# Nanobody mutations at the interface with an archaeal resolvase

The target was a resolvase from Archaea.

Target sequence: MPRSYSIGEFADELGVHPQTVKRWCRNDDLDYTRTPGGERRIPHRELRRLAGDTRPTDRVALYARVSSHGQKDNGDLDHQLDRLTDYAHDHGWSVENTYTDVGSGLNEDRRGLNSLLDDLQEADYGRILVTYEDRLTRFGSSYLKRYFDCYGVTVTVIEDETDKSAQEELVDDLIKLVASFSGKLYGMRSSKKQQVVNTVESEVKPDE

Starting nanobody (both chains numbered sequentially): EVQLVESGGGLVQAGGSLRLSCVASGITSLSDTMAWYRQPPGNERDWVATISYGRTYYADSVKGRFTVSRDNAKNTLYLQMNSLEPEDTATYYCWDLLRNIWGQGTLVTVSS

A model of the two together, with the target as the first chain:
Amino acid sequence: MPRSYSIGEFADELGVHPQTVKRWCRNDDLDYTRTPGGERRIPHRELRRLAGDTRPTDRVALYARVSSHGQKDNGDLDHQLDRLTDYAHDHGWSVENTYTDVGSGLNEDRRGLNSLLDDLQEADYGRILVTYEDRLTRFGSSYLKRYFDCYGVTVTVIEDETDKSAQEELVDDLIKLVASFSGKLYGMRSSKKQQVVNTVESEVKPDE
Amino acid sequence: EVQLVESGGGLVQAGGSLRLSCVASGITSLSDTMAWYRQPPGNERDWVATISYGRTYYADSVKGRFTVSRDNAKNTLYLQMNSLEPEDTATYYCWDLLRNIWGQGTLVTVSS
Repeated sequence: MPRSYSIGEFADELGVHPQTVKRWCRNDDLDYTRTPGGERRIPHRELRRLAGDTRPTDRVALYARVSSHGQKDNGDLDHQLDRLTDYAHDHGWSVENTYTDVGSGLNEDRRGLNSLLDDLQEADYGRILVTYEDRLTRFGSSYLKRYFDCYGVTVTVIEDETDKSAQEELVDDLIKLVASFSGKLYGMRSSKKQQVVNTVESEVKPDE
Repeated sequence: EVQLVESGGGLVQAGGSLRLSCVASGITSLSDTMAWYRQPPGNERDWVATISYGRTYYADSVKGRFTVSRDNAKNTLYLQMNSLEPEDTATYYCWDLLRNIWGQGTLVTVSS
């Protein structure tokens, strides 16, 4: 959970006098909220902004995903979390949050992934651990990793190879991507539609 | 409805011992990966111990003093805390990592 600071705590973290922090609040140089008792609370993101801080790389969040409720009922999701937890502890890393999904890696309505993305601004972890790269997304993982990098968060993949069930997921996800993309093209002007189709065909063609 | 309820906290003198319990309701079993965290006053939650498939892990600050265990028949997670120090003063939480459910916490106060 993201931390907030009193004036004194914030001053101590930055090595400045509390009067300096009070002045920053008065001058709108620092964001803060107030408790019902009137105490100013400064969000952790302000400490990161002023210190130029990167997120702690020894604090991690776990992300796990299975493609069906059958896989969840078989305990596959729990086994992913176990492997991620063991990896974190073996490296001396603290687990700060977990995020899980049941569904395709192409599904944009993924509550666990959406929660992970929503939490990034205030997150107190510097790594997201996944078993395989395709747990986060099938395509566009480089864009997603760049998004995380903007928040100082890296993705760590702990396994080198995709298992056989992931190959079946890949085929299904490619079919869904093409179907979804085709539906979106019907609403576009013809010149842009052709340009987009050409781009998609170049991206989804298998390597030979 | 799934809930985790911690108990066993209280006031104890430095060097003393406490045993915390975390009982789950609304489910038939705890997840295989469970953890204890603590939140000192005015600070973020800090990791204390993890148990996963019988393997246990401890933060350096509690190694040798704290022991995490579980009783699956009672659906209960335990934290045995020995040789308590004032720095151990915190609200202690159990965490079911798969369900991402936290208990409400139990306060442990260690006086010098």

All complexes described here were modeled, and the binding outcomes are predictions drawn from those models rather than measurements.

## CDR2 and CDR1 along the helical face

In the first step, binding after Y57N was predicted to be far worse than that of the starting design, which remained the template. The CDR2 tyrosine had hydrogen-bonded to target D86 and packed against target H89. The variant could not be placed reliably, perhaps because asparagine lacks both the reach and the ring.

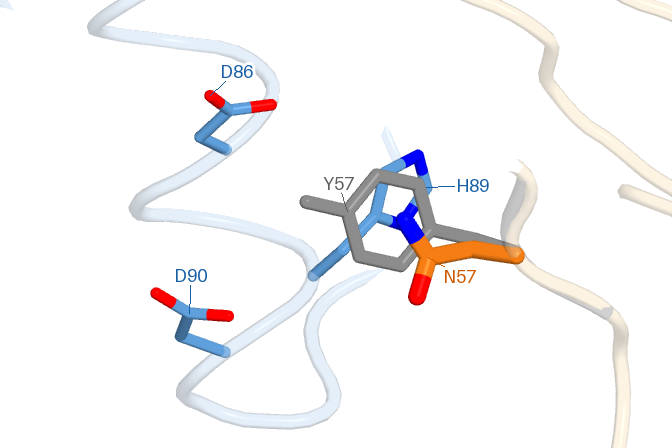
Y57N overlaid on the template's pose near target D86, H89 and D90, with the old side chain gray, the new one orange and target residues blue. Here and below, any dashes link polar atoms that lie close in one sampled model; a bond that most other predictions lack is treated as absent in the text.

With D32Y, the modeled complex seemed far more tightly bound. The CDR1 aspartate had sat close to the like charge of target D78, whereas tyrosine packed against that residue. Replacing repulsion with contact probably explained the gain, although binder E44 also ceased to lie near target D124. The variant became the template.

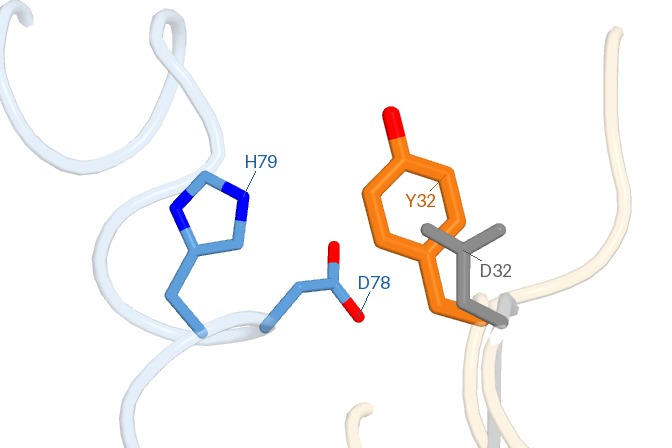
D32Y with target D78 and H79.

When S31P was introduced, predicted binding improved, and the mutation was carried forward. Serine and proline alike only grazed target D78, so proline may have acted by stiffening CDR1. Binder Y32 gained packing against target H79 and D82, and binder T33 a hydrogen bond to D82. Binder S52 and Y53 lost their respective hydrogen bonds to D82 and H79, and binder E44 its salt bridge to target R59.

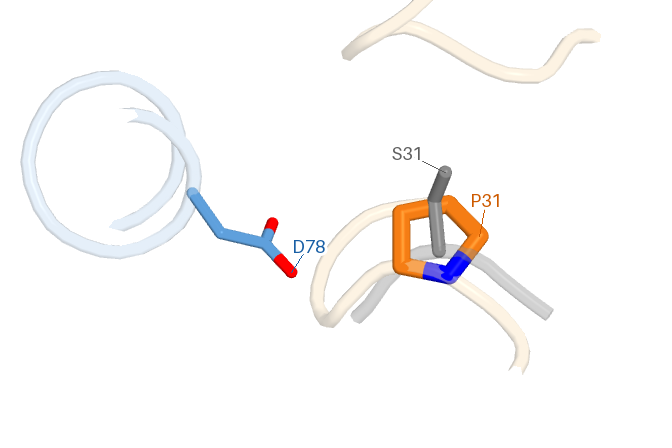
S31P with target D78.

Y32N gave what was probably a worse binder in the model and was not kept. Tyrosine had packed against target D78, H79 and D82, hydrogen-bonding to H79 and, through its backbone, to D78. Asparagine only brushed D78, and nearby hydrogen bonds rearranged. Being uncharged was evidently not enough here, and the ring itself appeared to contribute.

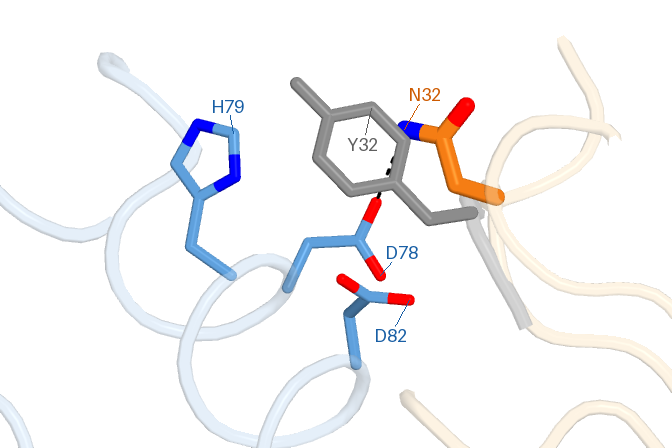
Y32N with target D78, H79 and D82.

In the S52Y variant, the computed interaction was greatly weakened, so the template stood. The small CDR2 serine had hydrogen-bonded to target D86. No dependable binding mode emerged with tyrosine, which may have been too bulky to fit against the helix.

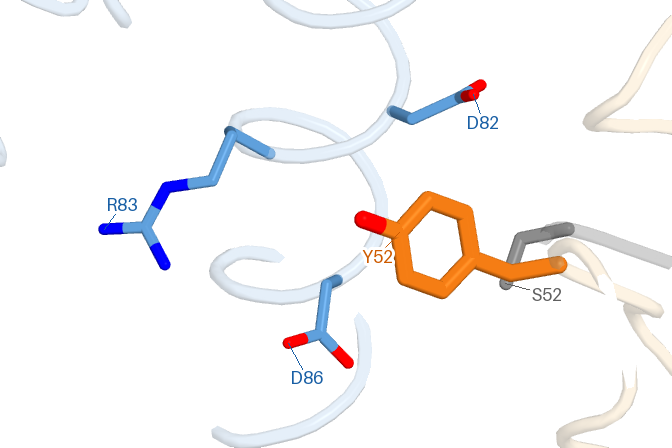
S52Y with target D82, R83 and D86.

The model suggested that Y57K greatly loosened binding, and it was discarded. Lysine formed salt bridges with target D86 and D90 but gave up the tyrosine's packing on D86 and H89. Among other shifts, binder T50 stopped packing on H89 and binder Y32 on H79. Even on this acidic surface, complementary charge apparently could not replace the ring.

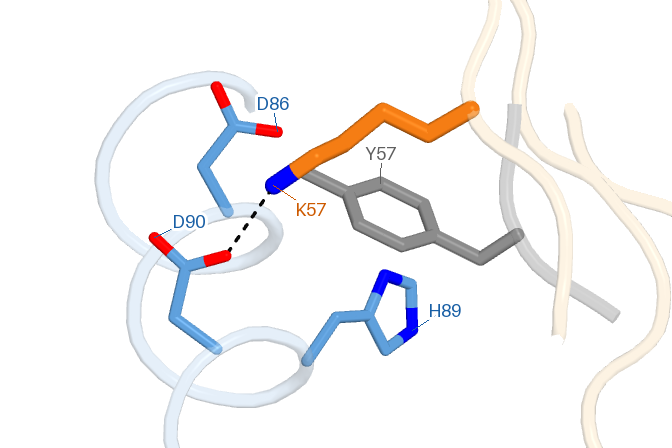
Y57K with target D86, H89 and D90.

## CDR3 and CDR2 at the strand and helix

Binding after N100G was predicted to be far worse than that of the template, which was retained. In CDR3, the binder's asparagine had hydrogen-bonded to N97 and the backbone of T98 on a target strand. Glycine left the pose uncertain, plausibly because it removed that polar anchor and made the loop more flexible.

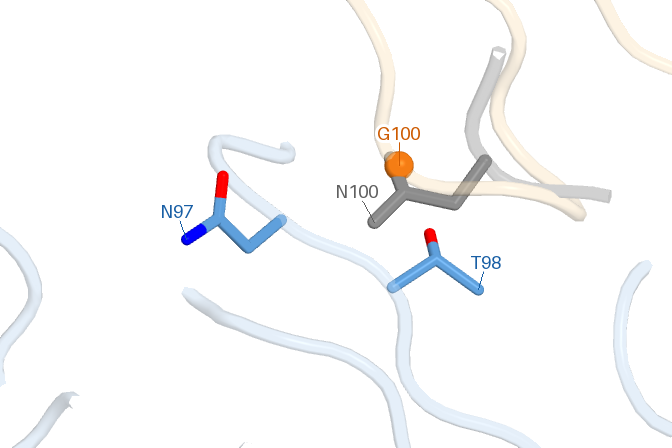
N100G with target N97 and T98.

With Y57I, the complex seemed far more loosely bound in the prediction, and the template was unchanged. The model settled on no clear arrangement. Isoleucine is hydrophobic but offers neither a hydroxyl for target D86 nor a flat face for target H89. Together with asparagine and lysine, it suggested that this CDR2 position needed tyrosine's combination of the two.

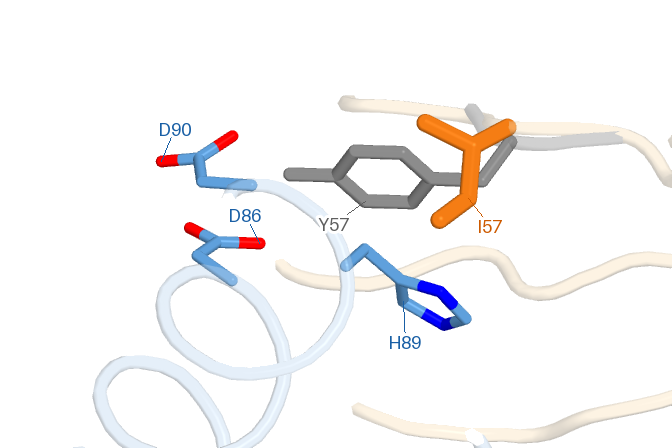
Y57I overlaid on the template's pose near target D86, H89 and D90.

When L97F was introduced, predicted binding was greatly weakened, and the mutation was dropped. The CDR3 leucine had packed on target T98 and hydrogen-bonded to it through its backbone. The variant's placement was unreliable; a larger, rigid side chain may have pushed that backbone away from the strand.

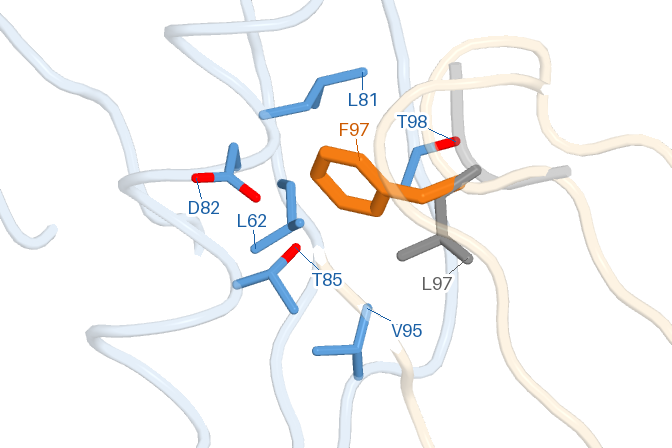
L97F overlaid on the template's pose near target L62, L81, D82, T85, V95 and T98.

R55L was computed to give a probably much worse binder and was set aside. In the template, this CDR2 arginine formed a salt bridge with target D90. Leucine cannot pair with a carboxylate, which may explain why no convincing complex was obtained.

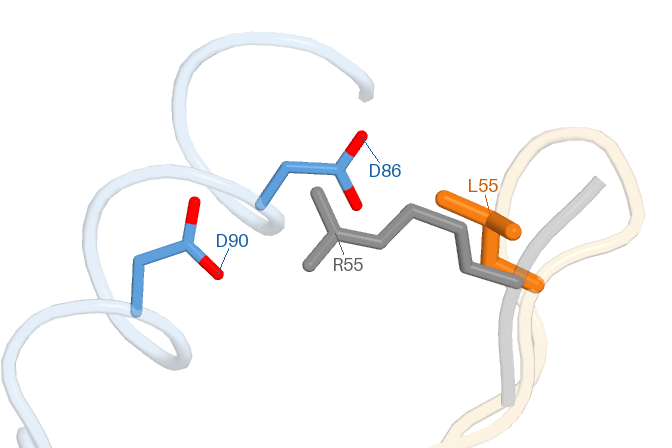
R55L overlaid on the template's pose near target D86 and D90.

In the L98W variant, the predicted interaction was greatly weakened, and leucine was kept. This CDR3 residue had packed against L77, D78 and L81 on the target helix. Tryptophan yielded no trustworthy pose, suggesting that the partly hydrophobic patch could not accommodate so large a ring.

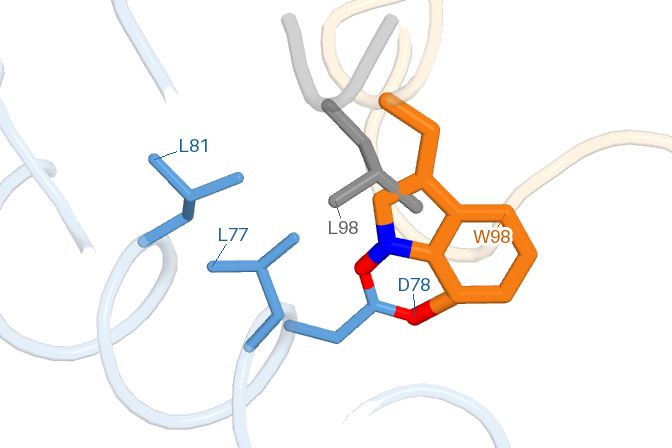
L98W with target L77, D78 and L81.

The modeled complex indicated that W95Y greatly loosened binding, so it was not adopted. The CDR3 tryptophan had lain across target V95, E96, N97 and T98. Tyrosine exchanged that packing for a hydrogen bond to the T98 backbone, while binder L97 lost its hold on T98 and binder N100 its bond to N97. The broad indole therefore seemed to support the neighboring CDR3 contacts too.

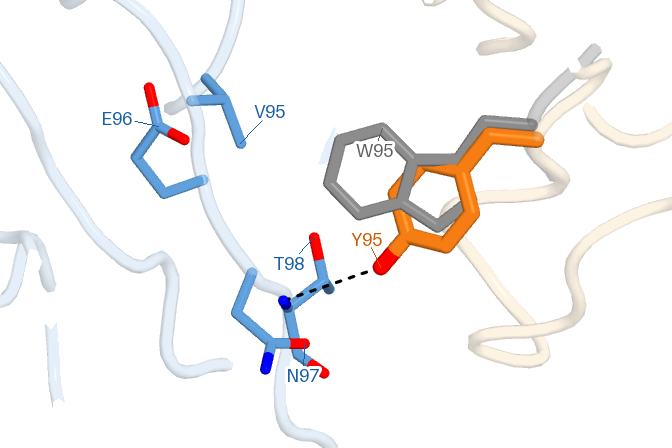
W95Y with target V95, E96, N97 and T98.

Binding after L98S was expected to be far worse than that of the template, which again stood. Serine hydrogen-bonded to target D78 but lost the packing on L77, D78 and L81. Binder Y32 also lost its backbone bond to D78 and its packing on H79 and D82. New polar contacts from binder S52 and R55 to D82 apparently did not compensate.

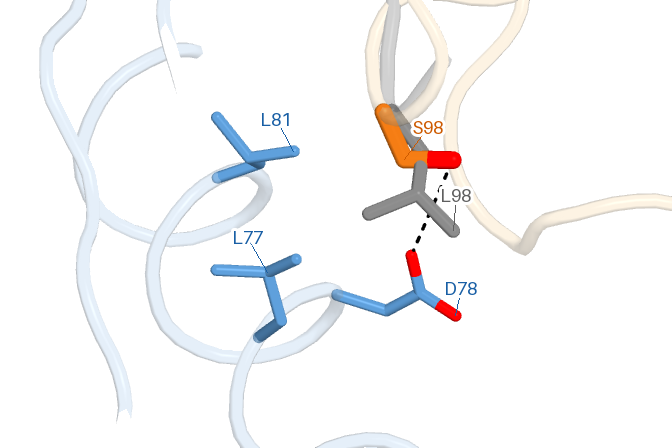
L98S with target L77, D78 and L81.

With L98N, the predicted complex seemed much more loosely bound, and the mutation was not retained. Its geometry remained unresolved. Asparagine is close to leucine in size but polar, so the patch around target L77 and L81 appeared to require hydrophobicity as well as fit.

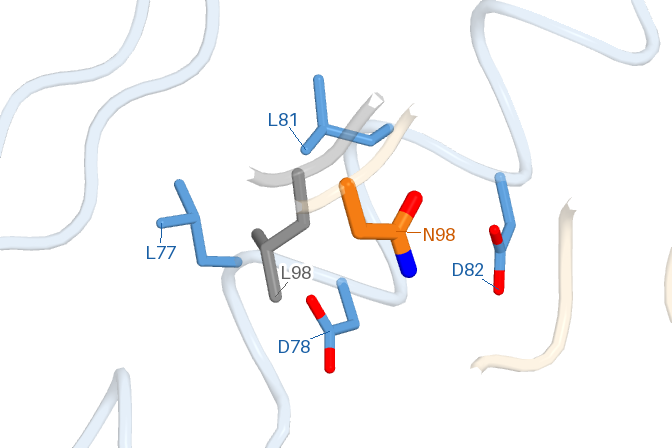
L98N with target L77, D78, L81 and D82.

## CDR1 beside target D82

When Y32W was introduced, predicted binding was essentially unchanged, and tyrosine stayed in the template. Tryptophan preserved the packing on target D78, H79 and D82 and the backbone bond to D78. The hydrogen bond to H79 disappeared, as did that from binder T33 to D82, while binder E44 regained both its salt bridge to target R59 and its unfavorable proximity to D124. Aromatic packing seemed to matter more here than the hydroxyl.

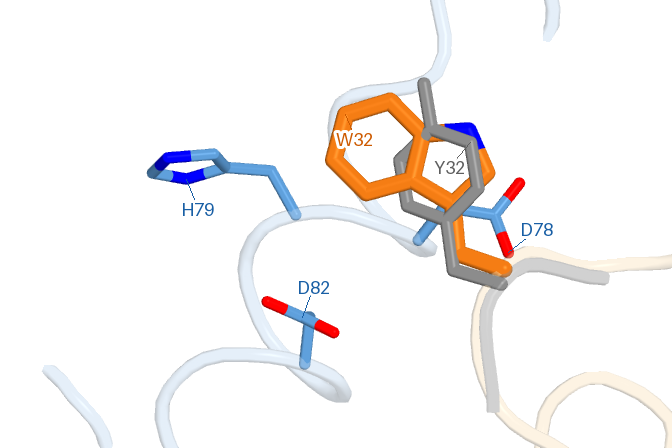
Y32W with target D78, H79 and D82.

T33S gave what was probably a better binder in the model, and it was adopted. Serine kept the threonine's hydrogen bond to target D82 and its packing on target T85, and added a hydrogen bond to T85. Removing the methyl group may have let the hydroxyl orient more favorably.

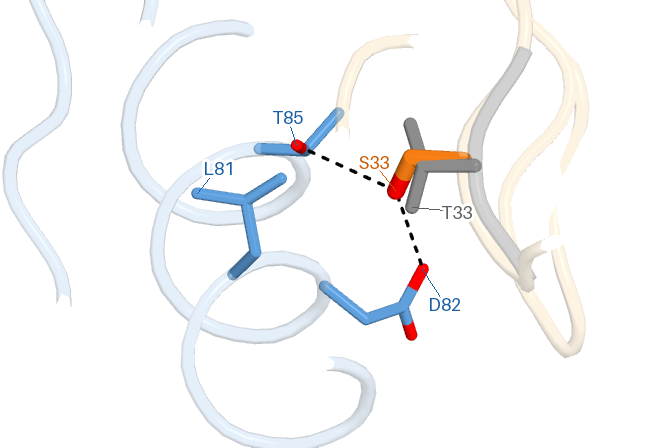
T33S with target L81, D82 and T85.

## The overall interface

The best design carried S31P/D32Y/T33S, all in CDR1. It was predicted to bind far better than the starting nanobody, and its interface was modeled with confidence.

Final sequence: EVQLVESGGGLVQAGGSLRLSCVASGITSLPYSMAWYRQPPGNERDWVATISYGRTYYADSVKGRFTVSRDNAKNTLYLQMNSLEPEDTATYYCWDLLRNIWGQGTLVTVSS

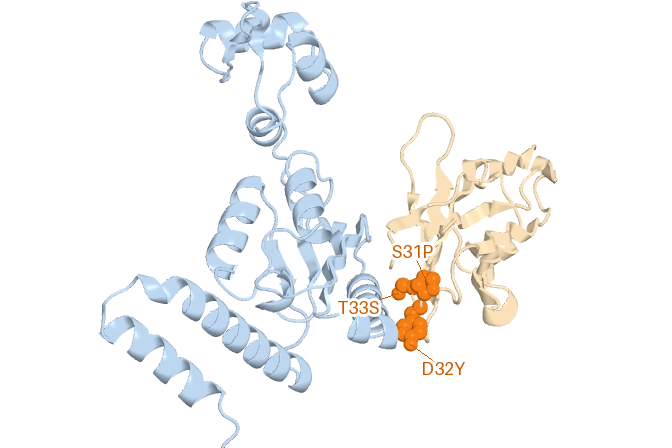
The whole final complex, with the target pale blue, the binder pale orange and side chains that differ from the start shown as orange spheres.

Along the target's acidic helix, the predictions favored an aromatic residue, tyrosine or tryptophan, at binder position 32 against D78, H79 and D82. They favored proline before it and serine after it, the latter bonding to D82 and T85. In the binder's CDR2, they favored a small S52 for target D86, a positive R55 for D90, and the ring and hydroxyl of Y57 for H89 and D86.

In CDR3, the preferred binder residues were a broad W95 over target V95 to T98, L97 and a polar N100 against the strand, and a medium-sized, hydrophobic L98 on target L77 and L81. Binder Y37 (to target V95), W47 and T50 (to H89), and Y53 (to D82) also made contacts but were not varied.

The predictions disfavored a negative charge beside target D78, bulkier side chains at binder positions 52, 97 and 98, and removal of the charged or polar groups at 55 and 100. They also disfavored trading packing at 57, 95 or 98 for a new salt bridge or hydrogen bond.